# Substitutions in a nanobody against a Planctomycetota NUDIX protein

Target, a NUDIX domain-containing protein: MNELPHKIAVLCYLYDHAGRVLLLHRRQMPNAGMYSPIGGKLHESEGEGPHECALREIEEEIGLALSYDEIHLTGIVTERAYEHQTHWMMFLFEVTRPVRHDELKWTEFREGVLEWVPLEDVPGLDIPSTDREVMWPLVQQHRGGGFFMAHIDWGADELSWRLVESSQAE

Starting nanobody (VHH): EVQLQESGGGLVQAGGSLRLSCAASGSLSNIFYMGWYRQAPGKQREVVAVILSDGSTRYVDSVKGRFTISRDNAKNTVYLQMNSLKPEDTAVYYCNVKHRNQLGKHEWGKGTLVTVSS

Structure prediction before any mutation:
Amino acid sequence: MNELPHKIAVLCYLYDHAGRVLLLHRRQMPNAGMYSPIGGKLHESEGEGPHECALREIEEEIGLALSYDEIHLTGIVTERAYEHQTHWMMFLFEVTRPVRHDELKWTEFREGVLEWVPLEDVPGLDIPSTDREVMWPLVQQHRGGGFFMAHIDWGADELSWRLVESSQAE
Amino acid sequence: EVQLQESGGGLVQAGGSLRLSCAASGSLSNIFYMGWYRQAPGKQREVVAVILSDGSTRYVDSVKGRFTISRDNAKNTVYLQMNSLKPEDTAVYYCNVKHRNQLGKHEWGKGTLVTVSS
Repeated sequence: MNELPHKIAVLCYLYDHAGRVLLLHRRQMPNAGMYSPIGGKLHESEGEGPHECALREIEEEIGLALSYDEIHLTGIVTERAYEHQTHWMMFLFEVTRPVRHDELKWTEFREGVLEWVPLEDVPGLDIPSTDREVMWPLVQQHRGGGFFMAHIDWGADELSWRLVESSQAE
Repeated sequence: EVQLQESGGGLVQAGGSLRLSCAASGSLSNIFYMGWYRQAPGKQREVVAVILSDGSTRYVDSVKGRFTISRDNAKNTVYLQMNSLKPEDTAVYYCNVKHRNQLGKHEWGKGTLVTVSS
């Protein structure tokens, strides 16, 4: 039985009052030099839930302790065989209030530099193709309390994907 | 419950160095981070540096490049190496543990005074 590992991660989208999103400009492999939202893997051996993980990752990466009612699960993205190495299940969260720049306790560390990027500039950044083609557009389309689920499939080294579920905020 | 014992504070001239130590004992299995906070006279307690369970470190801008946090896992001891000290670094320094699954909960040592004279 040829088994690829299956990993679970969260991605967290934070916005300011001026139409910017918080992204990490990465220094370390993989994806050194690329931008990503903040986030990370669940502590699976501890039974960590996705919402717990989102709050933990936000506090680790920017020093901001949020509560459960300040985050919203905007989407779930499943990814088959990324780089023929890993299956991913990703939980995508938005912070439901604007974040002030002075709420970040640190912005530069070994993993990279946090940057506030105008929303219109994001598609032009060096970001993974799945972010550019799938996750970023869907997160923007469902921002403000919506929800989506999408599946990405890397069969035969070609990116394909399907929107599985979608609902908009009322 | 975690017990924290700080040492290494004292009086030092501006430009000097000090190394703070914090020995931790008790239930350490569910720790989000260990770190150092400080409280200057008349000010609120503020974070200085933290070290996460995976060894990653974070520093506030005012100390970055001058202070180094490190941990000896065998001794459950956290250190703060403070170089190029300035009078504005004068404060009581507190060792701190933050628990992983108890949002906002901190446990504190008694503090150690650092005085930096001009």

The site was strongly acidic. On the target, helical residues Glu46, Glu52, Arg56, Glu59, Glu60, Glu61 and Tyr68 were joined by loop residues including His43, Glu48, Trp106, Phe109, Arg110 and Glu111. Numbering runs sequentially along each chain, not by an antibody scheme.

All structures and binding outcomes here were computed, not measured. Each round was built on and compared with the template, meaning the best design up to then.

## Round 1: L52V + R58K + K98L

With L52V + R58K + K98L, predicted binding was far looser. In CDR2, Leu52 had packed on target Glu60, while Arg58 had hydrogen-bonded to that residue's backbone, lain against Trp106 and Phe109, and paired with Glu111. In CDR3, Lys98 had formed a salt bridge with target Glu59, which leucine cannot do. The variant had no reliable pose, and the blame could not be divided.

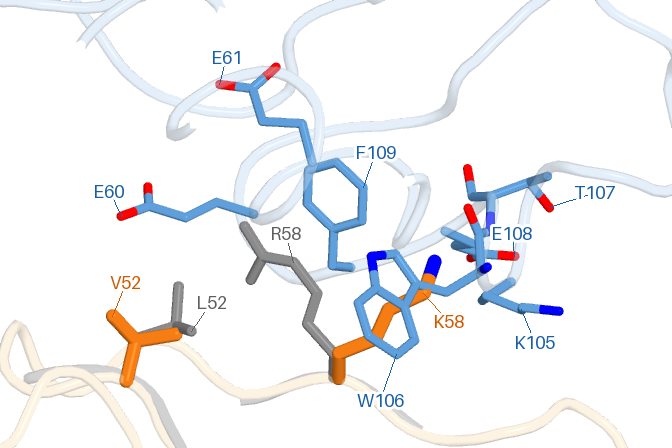
R58K and L52V superposed on the template's pose near target Glu60, Trp106 and Phe109, with old side chains gray, new ones orange and target residues blue. In every panel, a dashed line is a polar contact in that particular model; some don't hold up in repeat predictions, and the text doesn't count them.

## Round 2: K98R

Carrying K98R, the binder was predicted to bind better. Arg98 kept the salt bridge to target Glu59, and the binder's Tyr33 in CDR1 now packed on and hydrogen-bonded to the same glutamate. Arginine's longer reach may have left room for both partners. This became the template.

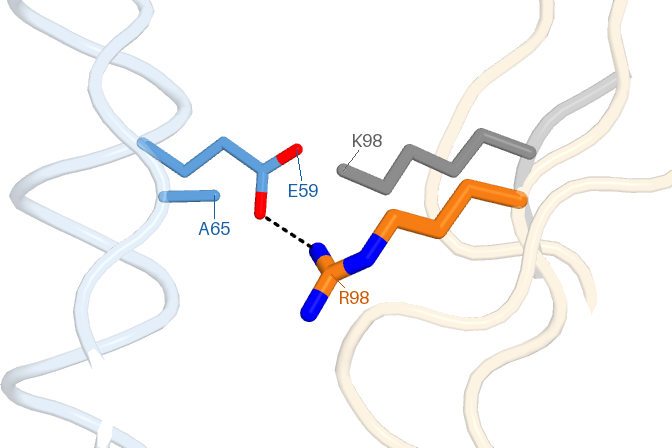
K98R beside target Glu59 and Ala65.

## Round 3: V50F + S53G + L103I

V50F + S53G + L103I sent predicted binding far down. Val50 in CDR2 had rested on target Trp106 and Leu103 in CDR3 on target Tyr68, while Ser53 had no steady contact. No convincing complex emerged. Phenylalanine may have been too bulky beside the tryptophan, though it was not tested alone.

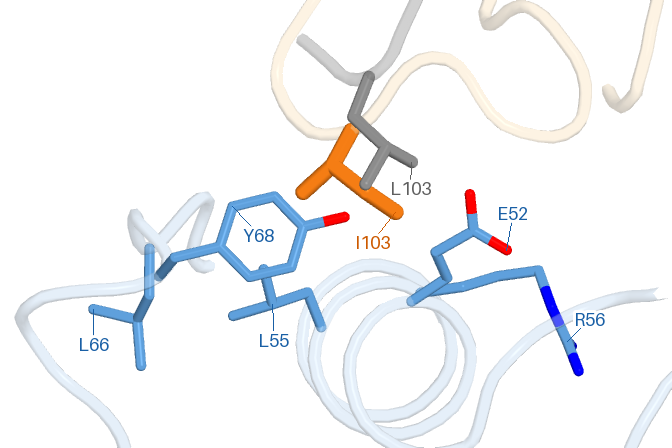
L103I near target Leu55 and Tyr68.

## Round 4: Y59G + R100H + L103F

Under Y59G + R100H + L103F, modelled binding held steady. CDR3 position 100 traded a salt bridge with target Glu46 for hydrogen bonds to His43 and Glu48. Phe103 only grazed target Tyr68, and the binder's position 59 was marginal before and after. Gains and losses may have cancelled, and the template stayed.

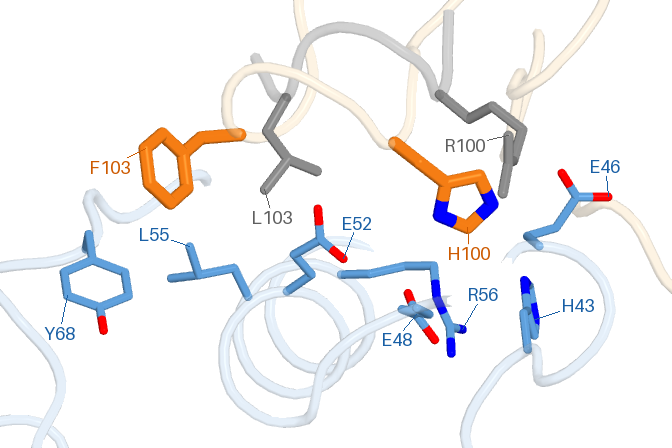
R100H and L103F with target His43, Glu46, Glu48 and Tyr68.

## Round 5: F32W

Once F32W was made, expected binding improved. In the template, this CDR1 residue had packed only on target Arg56, whereas tryptophan covered Glu59 too. The broader indole probably suited the long side chains lying along this helix. The substitution was kept.

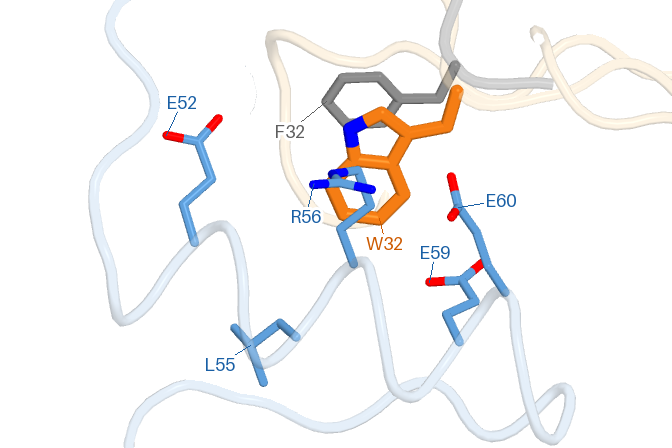
F32W against target Arg56, Glu59 and Glu60.

## Round 6: V50L + R98Y + H106Y

For V50L + R98Y + H106Y, the prediction was much looser binding. Tyr98 could not replace arginine's salt bridge to target Glu59, which the binder's His106 had only brushed, and Leu50 added bulk where valine had met target Trp106. Either could have mattered, but there was no dependable pose to inspect.

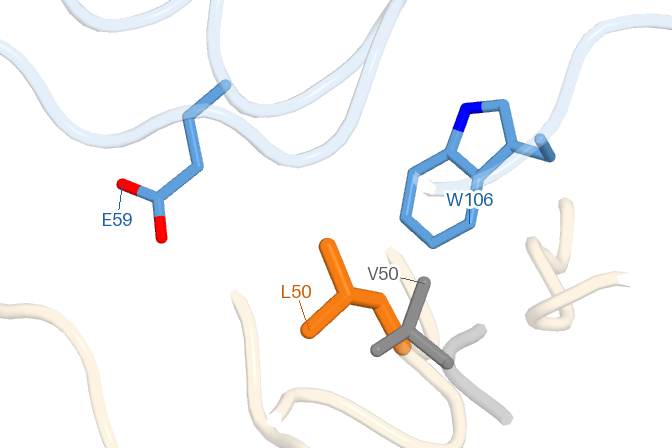
V50L with target Trp106 and Glu59.

## Round 7: R58H

Carrying R58H alone, the binder was modelled to bind far worse, with no trustworthy pose. Arg58 had packed on target Trp106 and Phe109 while pairing with Glu111. Its long chain and flat, charged tip can serve aromatic rings and a carboxylate at once. Histidine, shorter and mostly neutral, presumably could not.

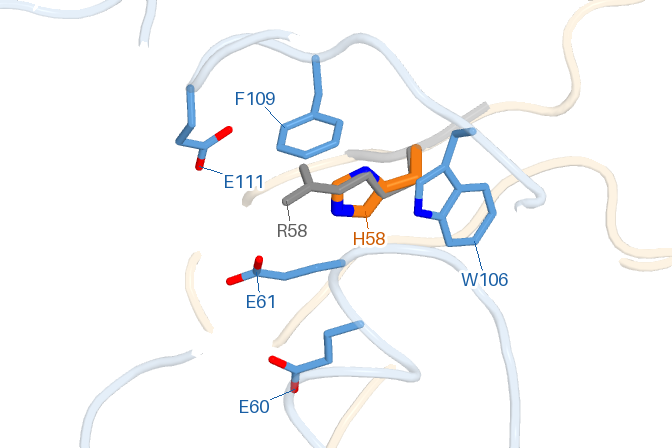
R58H superposed on the template's pose near target Trp106, Phe109 and Glu111.

## Round 8: W32Y

W32Y took predicted binding down. Tyrosine still packed on target Arg56 but no longer on Glu59, much like the earlier phenylalanine. A new contact between binder Leu103 and target Glu52 did not make up for it. Ring area seemed to matter here, beyond simply being aromatic.

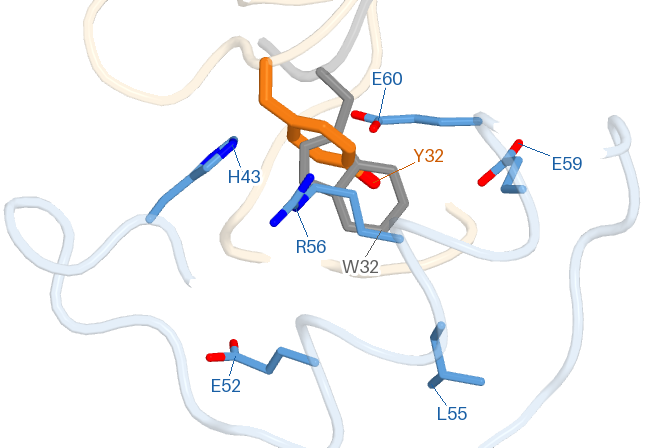
W32Y near target Arg56 and Glu59.

## Round 9: Y33F + R58A + Y59E

With Y33F + R58A + Y59E, computed binding dropped steeply and the pose became uncertain. Phe33 lacked the hydroxyl for bonding to target Glu59, and Ala58 removed nearly all of the side chain spanning target Trp106, Phe109 and Glu111. The binder's position 59, previously a faint contact with target Lys105 and Trp106, became acidic. Losing arginine might have sufficed, given round 7.

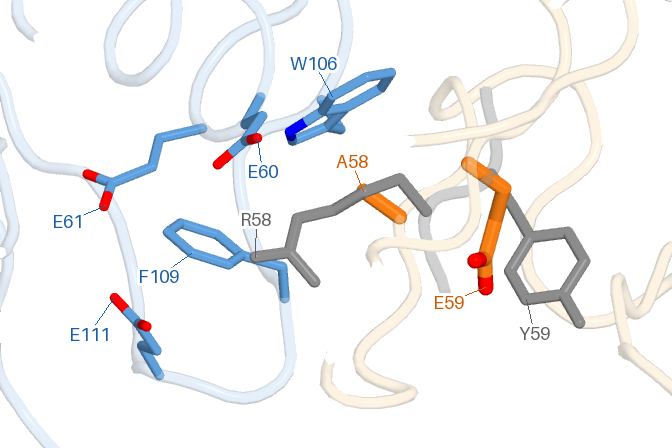
R58A and Y59E near target Trp106, Phe109 and Glu111.

## Round 10: Y33N + L52Y + R58K

Making Y33N + L52Y + R58K left expected binding far poorer, again without a credible pose. Asn33 removed the ring lying on target Glu59, and Tyr52 enlarged the residue facing target Glu60. Lys58 retained the charge but lacked arginine's flat guanidinium. As in round 1, the accompanying changes prevented a verdict on lysine itself.

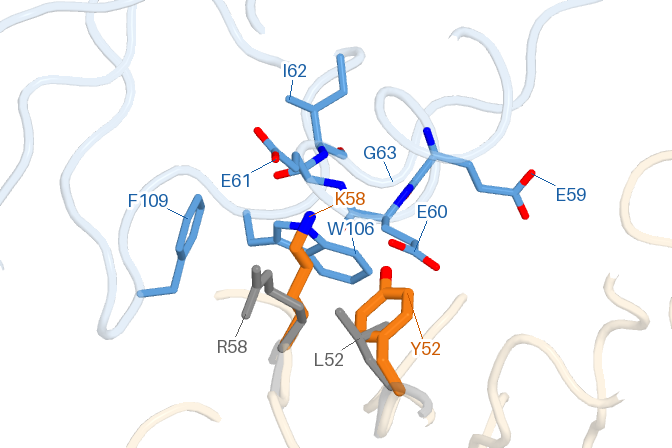
R58K and L52Y superposed on the template's pose around target Glu60, Trp106 and Phe109.

## Round 11: W32E + R98Y + L103F

The W32E + R98Y + L103F variant was predicted to bind much more loosely, and its placement was unresolved. Glu32 replaced the ring covering target Arg56 and Glu59 with an acid, while Tyr98 gave up the salt bridge to that glutamate. Both looked likelier causes than Phe103, whose predecessor hardly reached target Tyr68.

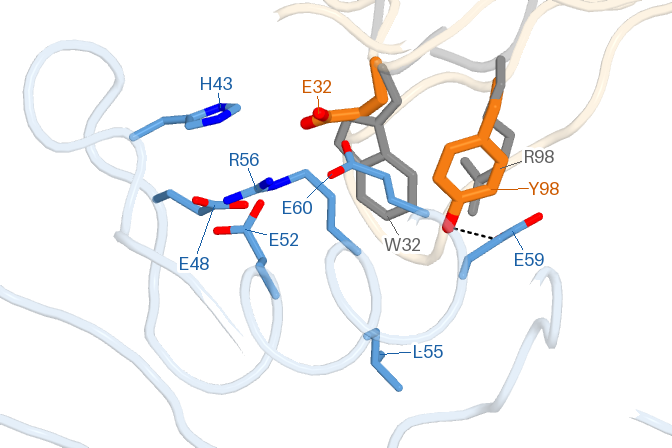
W32E and R98Y near target Arg56, Glu59 and Glu60.

## Round 12: W32K + V50W + R58E

Carrying W32K + V50W + R58E, the binder fared far worse in the model and had no clear pose. Lys32 removed the indole from target Arg56 and Glu59, Trp50 put a large ring where valine had met target Trp106, and Glu58 reversed the charge facing target Glu111. Any of these could have been disruptive.

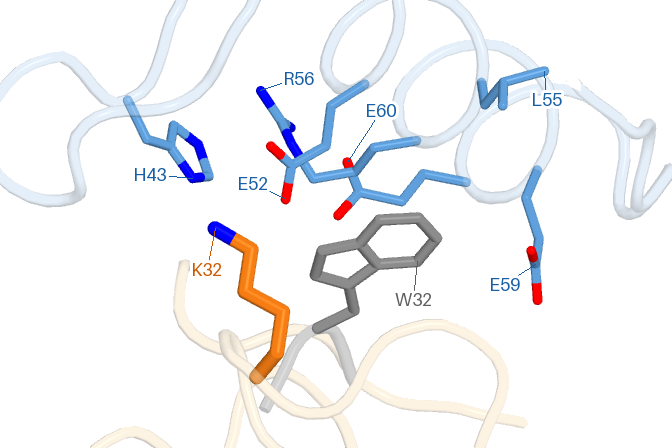
W32K superposed on the template's pose near target Arg56, Glu59 and Glu60.

## Round 13: N30G + L52F + L103Y

N30G + L52F + L103Y lowered predicted binding. Phe52 still packed on target Glu60, which Trp32 now reached too, and Tyr103 settled on target Tyr68. Position 30 in CDR1 had no steady contact either way. However, binder Arg58 lost its salt bridge to target Glu111, and binder Asp54 sat close to the like-charged Glu60. The larger residue at 52 may have shifted CDR2.

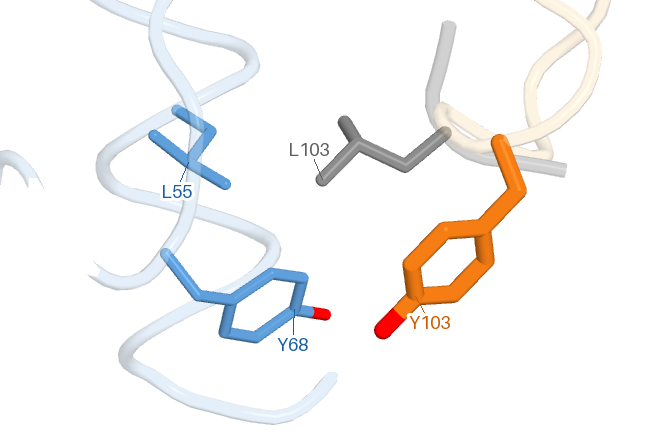
L103Y beside target Leu55 and Tyr68.

## Round 14: L52V + R100H + H106R

With L52V + R100H + H106R, modelled binding rose. Val52 stayed on target Glu60, which gained packing from binder Trp32 and hydrogen bonds from both the side chain and backbone of binder Ser53. His100 gave up the salt bridge to target Glu46 but hydrogen-bonded to His43 and packed on His43, Glu46 and Glu48. Arg106 added a salt bridge to target Glu59, although binder Tyr33 lost its hydrogen bond there.

A smaller residue at 52 may have let CDR2 approach more closely, but no single change could be credited. All three entered the template.

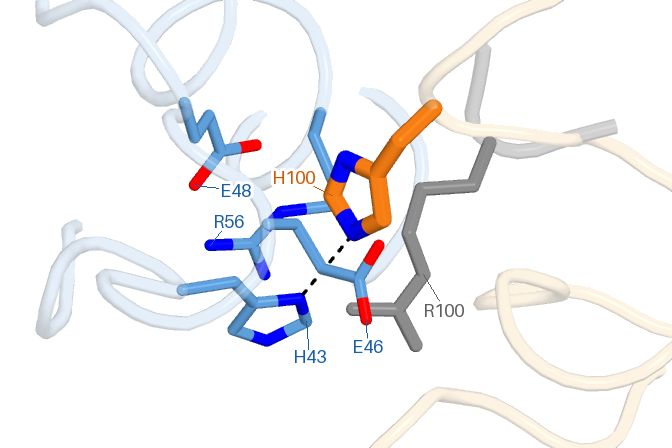
R100H among target His43, Glu46 and Glu48.

## Round 15: D54E + N101G + L103E

Once D54E + N101G + L103E went in, expected binding was better. In CDR2, position 54 lost a salt bridge with target Arg110 but also escaped the like charge of Glu111, which gained a hydrogen bond from binder Ser56. In CDR3, Gly101 lightly touched target Glu52, and Glu103 packed on Tyr68 despite lying near that same acid. These mixed contacts did not clearly explain the gain. The set was carried forward.

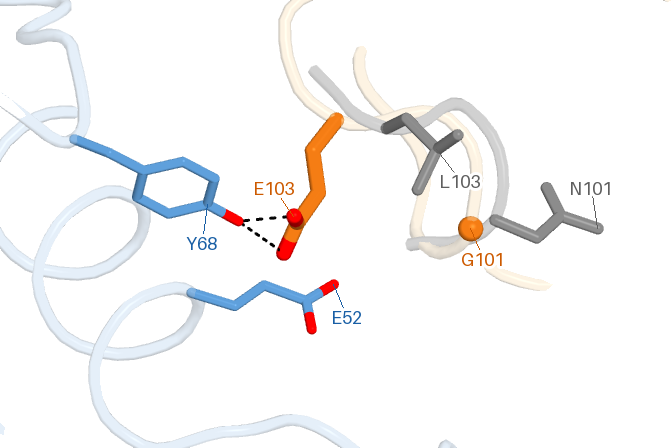
L103E and N101G near target Glu52 and Tyr68.

## Round 16: V50T

V50T was predicted to loosen binding. Threonine still packed on target Trp106, but binder Ser53 and Arg58 each lost a hydrogen bond to target Glu60. Binder Glu54 gained one to target His43 while coming unfavorably close to Glu60. Since threonine is about valine's size, the added polarity probably unsettled this part of CDR2.

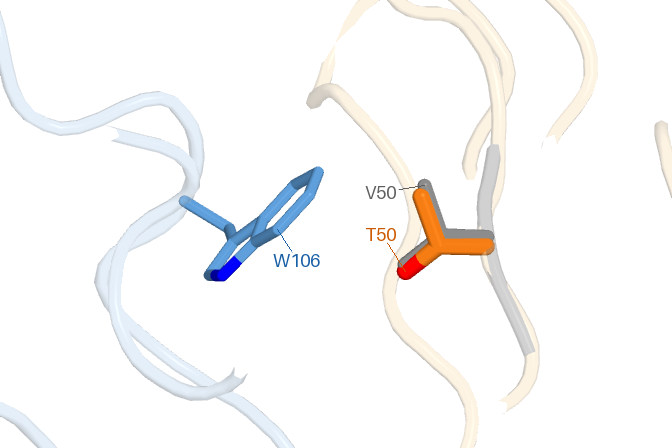
V50T against target Trp106.

## Round 17: W32N + H100R + E103H

Carrying W32N + H100R + E103H, the binder was computed to bind far worse. Asn32 abandoned target Arg56, Glu59 and Glu60, and binder Tyr33 also came off Glu59. Arg100 regained the salt bridge to target Glu46 but lost His43 and Glu48, while His103 left Tyr68. Binder Glu54 lay near target Glu57 and Glu60. Even with another new salt bridge, from binder Arg98 to target Glu60, charge pairing apparently could not offset the lost packing.

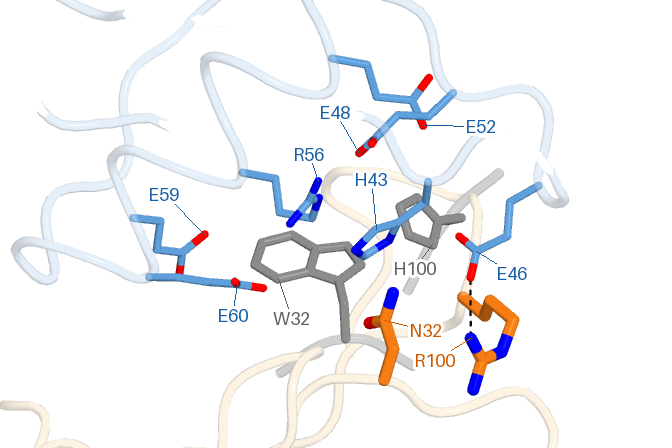
H100R and W32N near target His43, Glu46, Arg56 and Glu59.

## Round 18: H99K + Q102L + K105G

H99K + Q102L + K105G raised predicted binding. None of these CDR3 positions had held a steady contact, and Lys99 and Gly105 still had none. Leu102 made a backbone hydrogen bond to target Tyr68 and Gly101 made one to target Glu52, while binder Asn30 slipped off target Glu46. Because the new bonds used the backbone, a change in loop shape was a plausible cause. All three were kept.

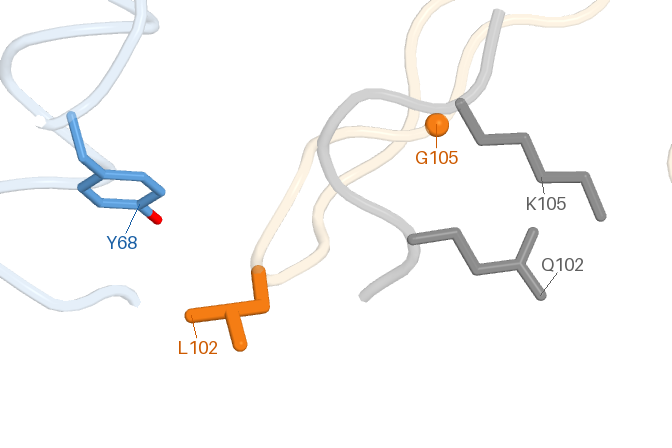
Q102L near target Tyr68, with the earlier binder superposed on the variant's pose.

## The best design

The round 18 design was the best overall, with a confidently modelled interface and far better predicted binding than the start. It carried F32W + L52V + D54E + K98R + H99K + R100H + N101G + Q102L + L103E + K105G + H106R.

Final sequence: EVQLQESGGGLVQAGGSLRLSCAASGSLSNIWYMGWYRQAPGKQREVVAVIVSEGSTRYVDSVKGRFTISRDNAKNTVYLQMNSLKPEDTAVYYCNVRKHGLEGGREWGKGTLVTVSS

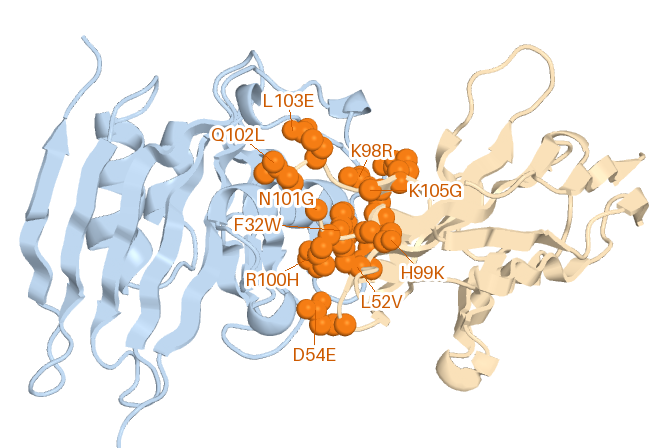
The final complex, with the target pale blue, the binder pale orange and side chains that differ from the start as orange spheres.

## What this target wants

Single substitutions gave the clearest lessons. The predictions favored tryptophan at binder position 32, spread over target Arg56, Glu59 and Glu60, and arginine at 98, paired with target Glu59. They also favored keeping Arg58 against target Trp106, Phe109 and Glu111, and small, nonpolar Val50 on target Trp106.

Other preferences rested on combined changes. The favored binder had Tyr33 and Arg106 at target Glu59, compact Val52 and hydrogen-bonding Ser53 at target Glu60, and His100 among target His43, Glu46 and Glu48. Its CDR3 backbone at 101 and 102 bonded to target Glu52 and Tyr68.

The predictions argued against replacing Arg58, shrinking Trp32 or making position 50 polar. Less directly, they disfavored extra bulk at 50 or 52 and loss of the positive charge at 98. Although the site was acidic, they rewarded well-placed arginines and close packing more than positive charge in general.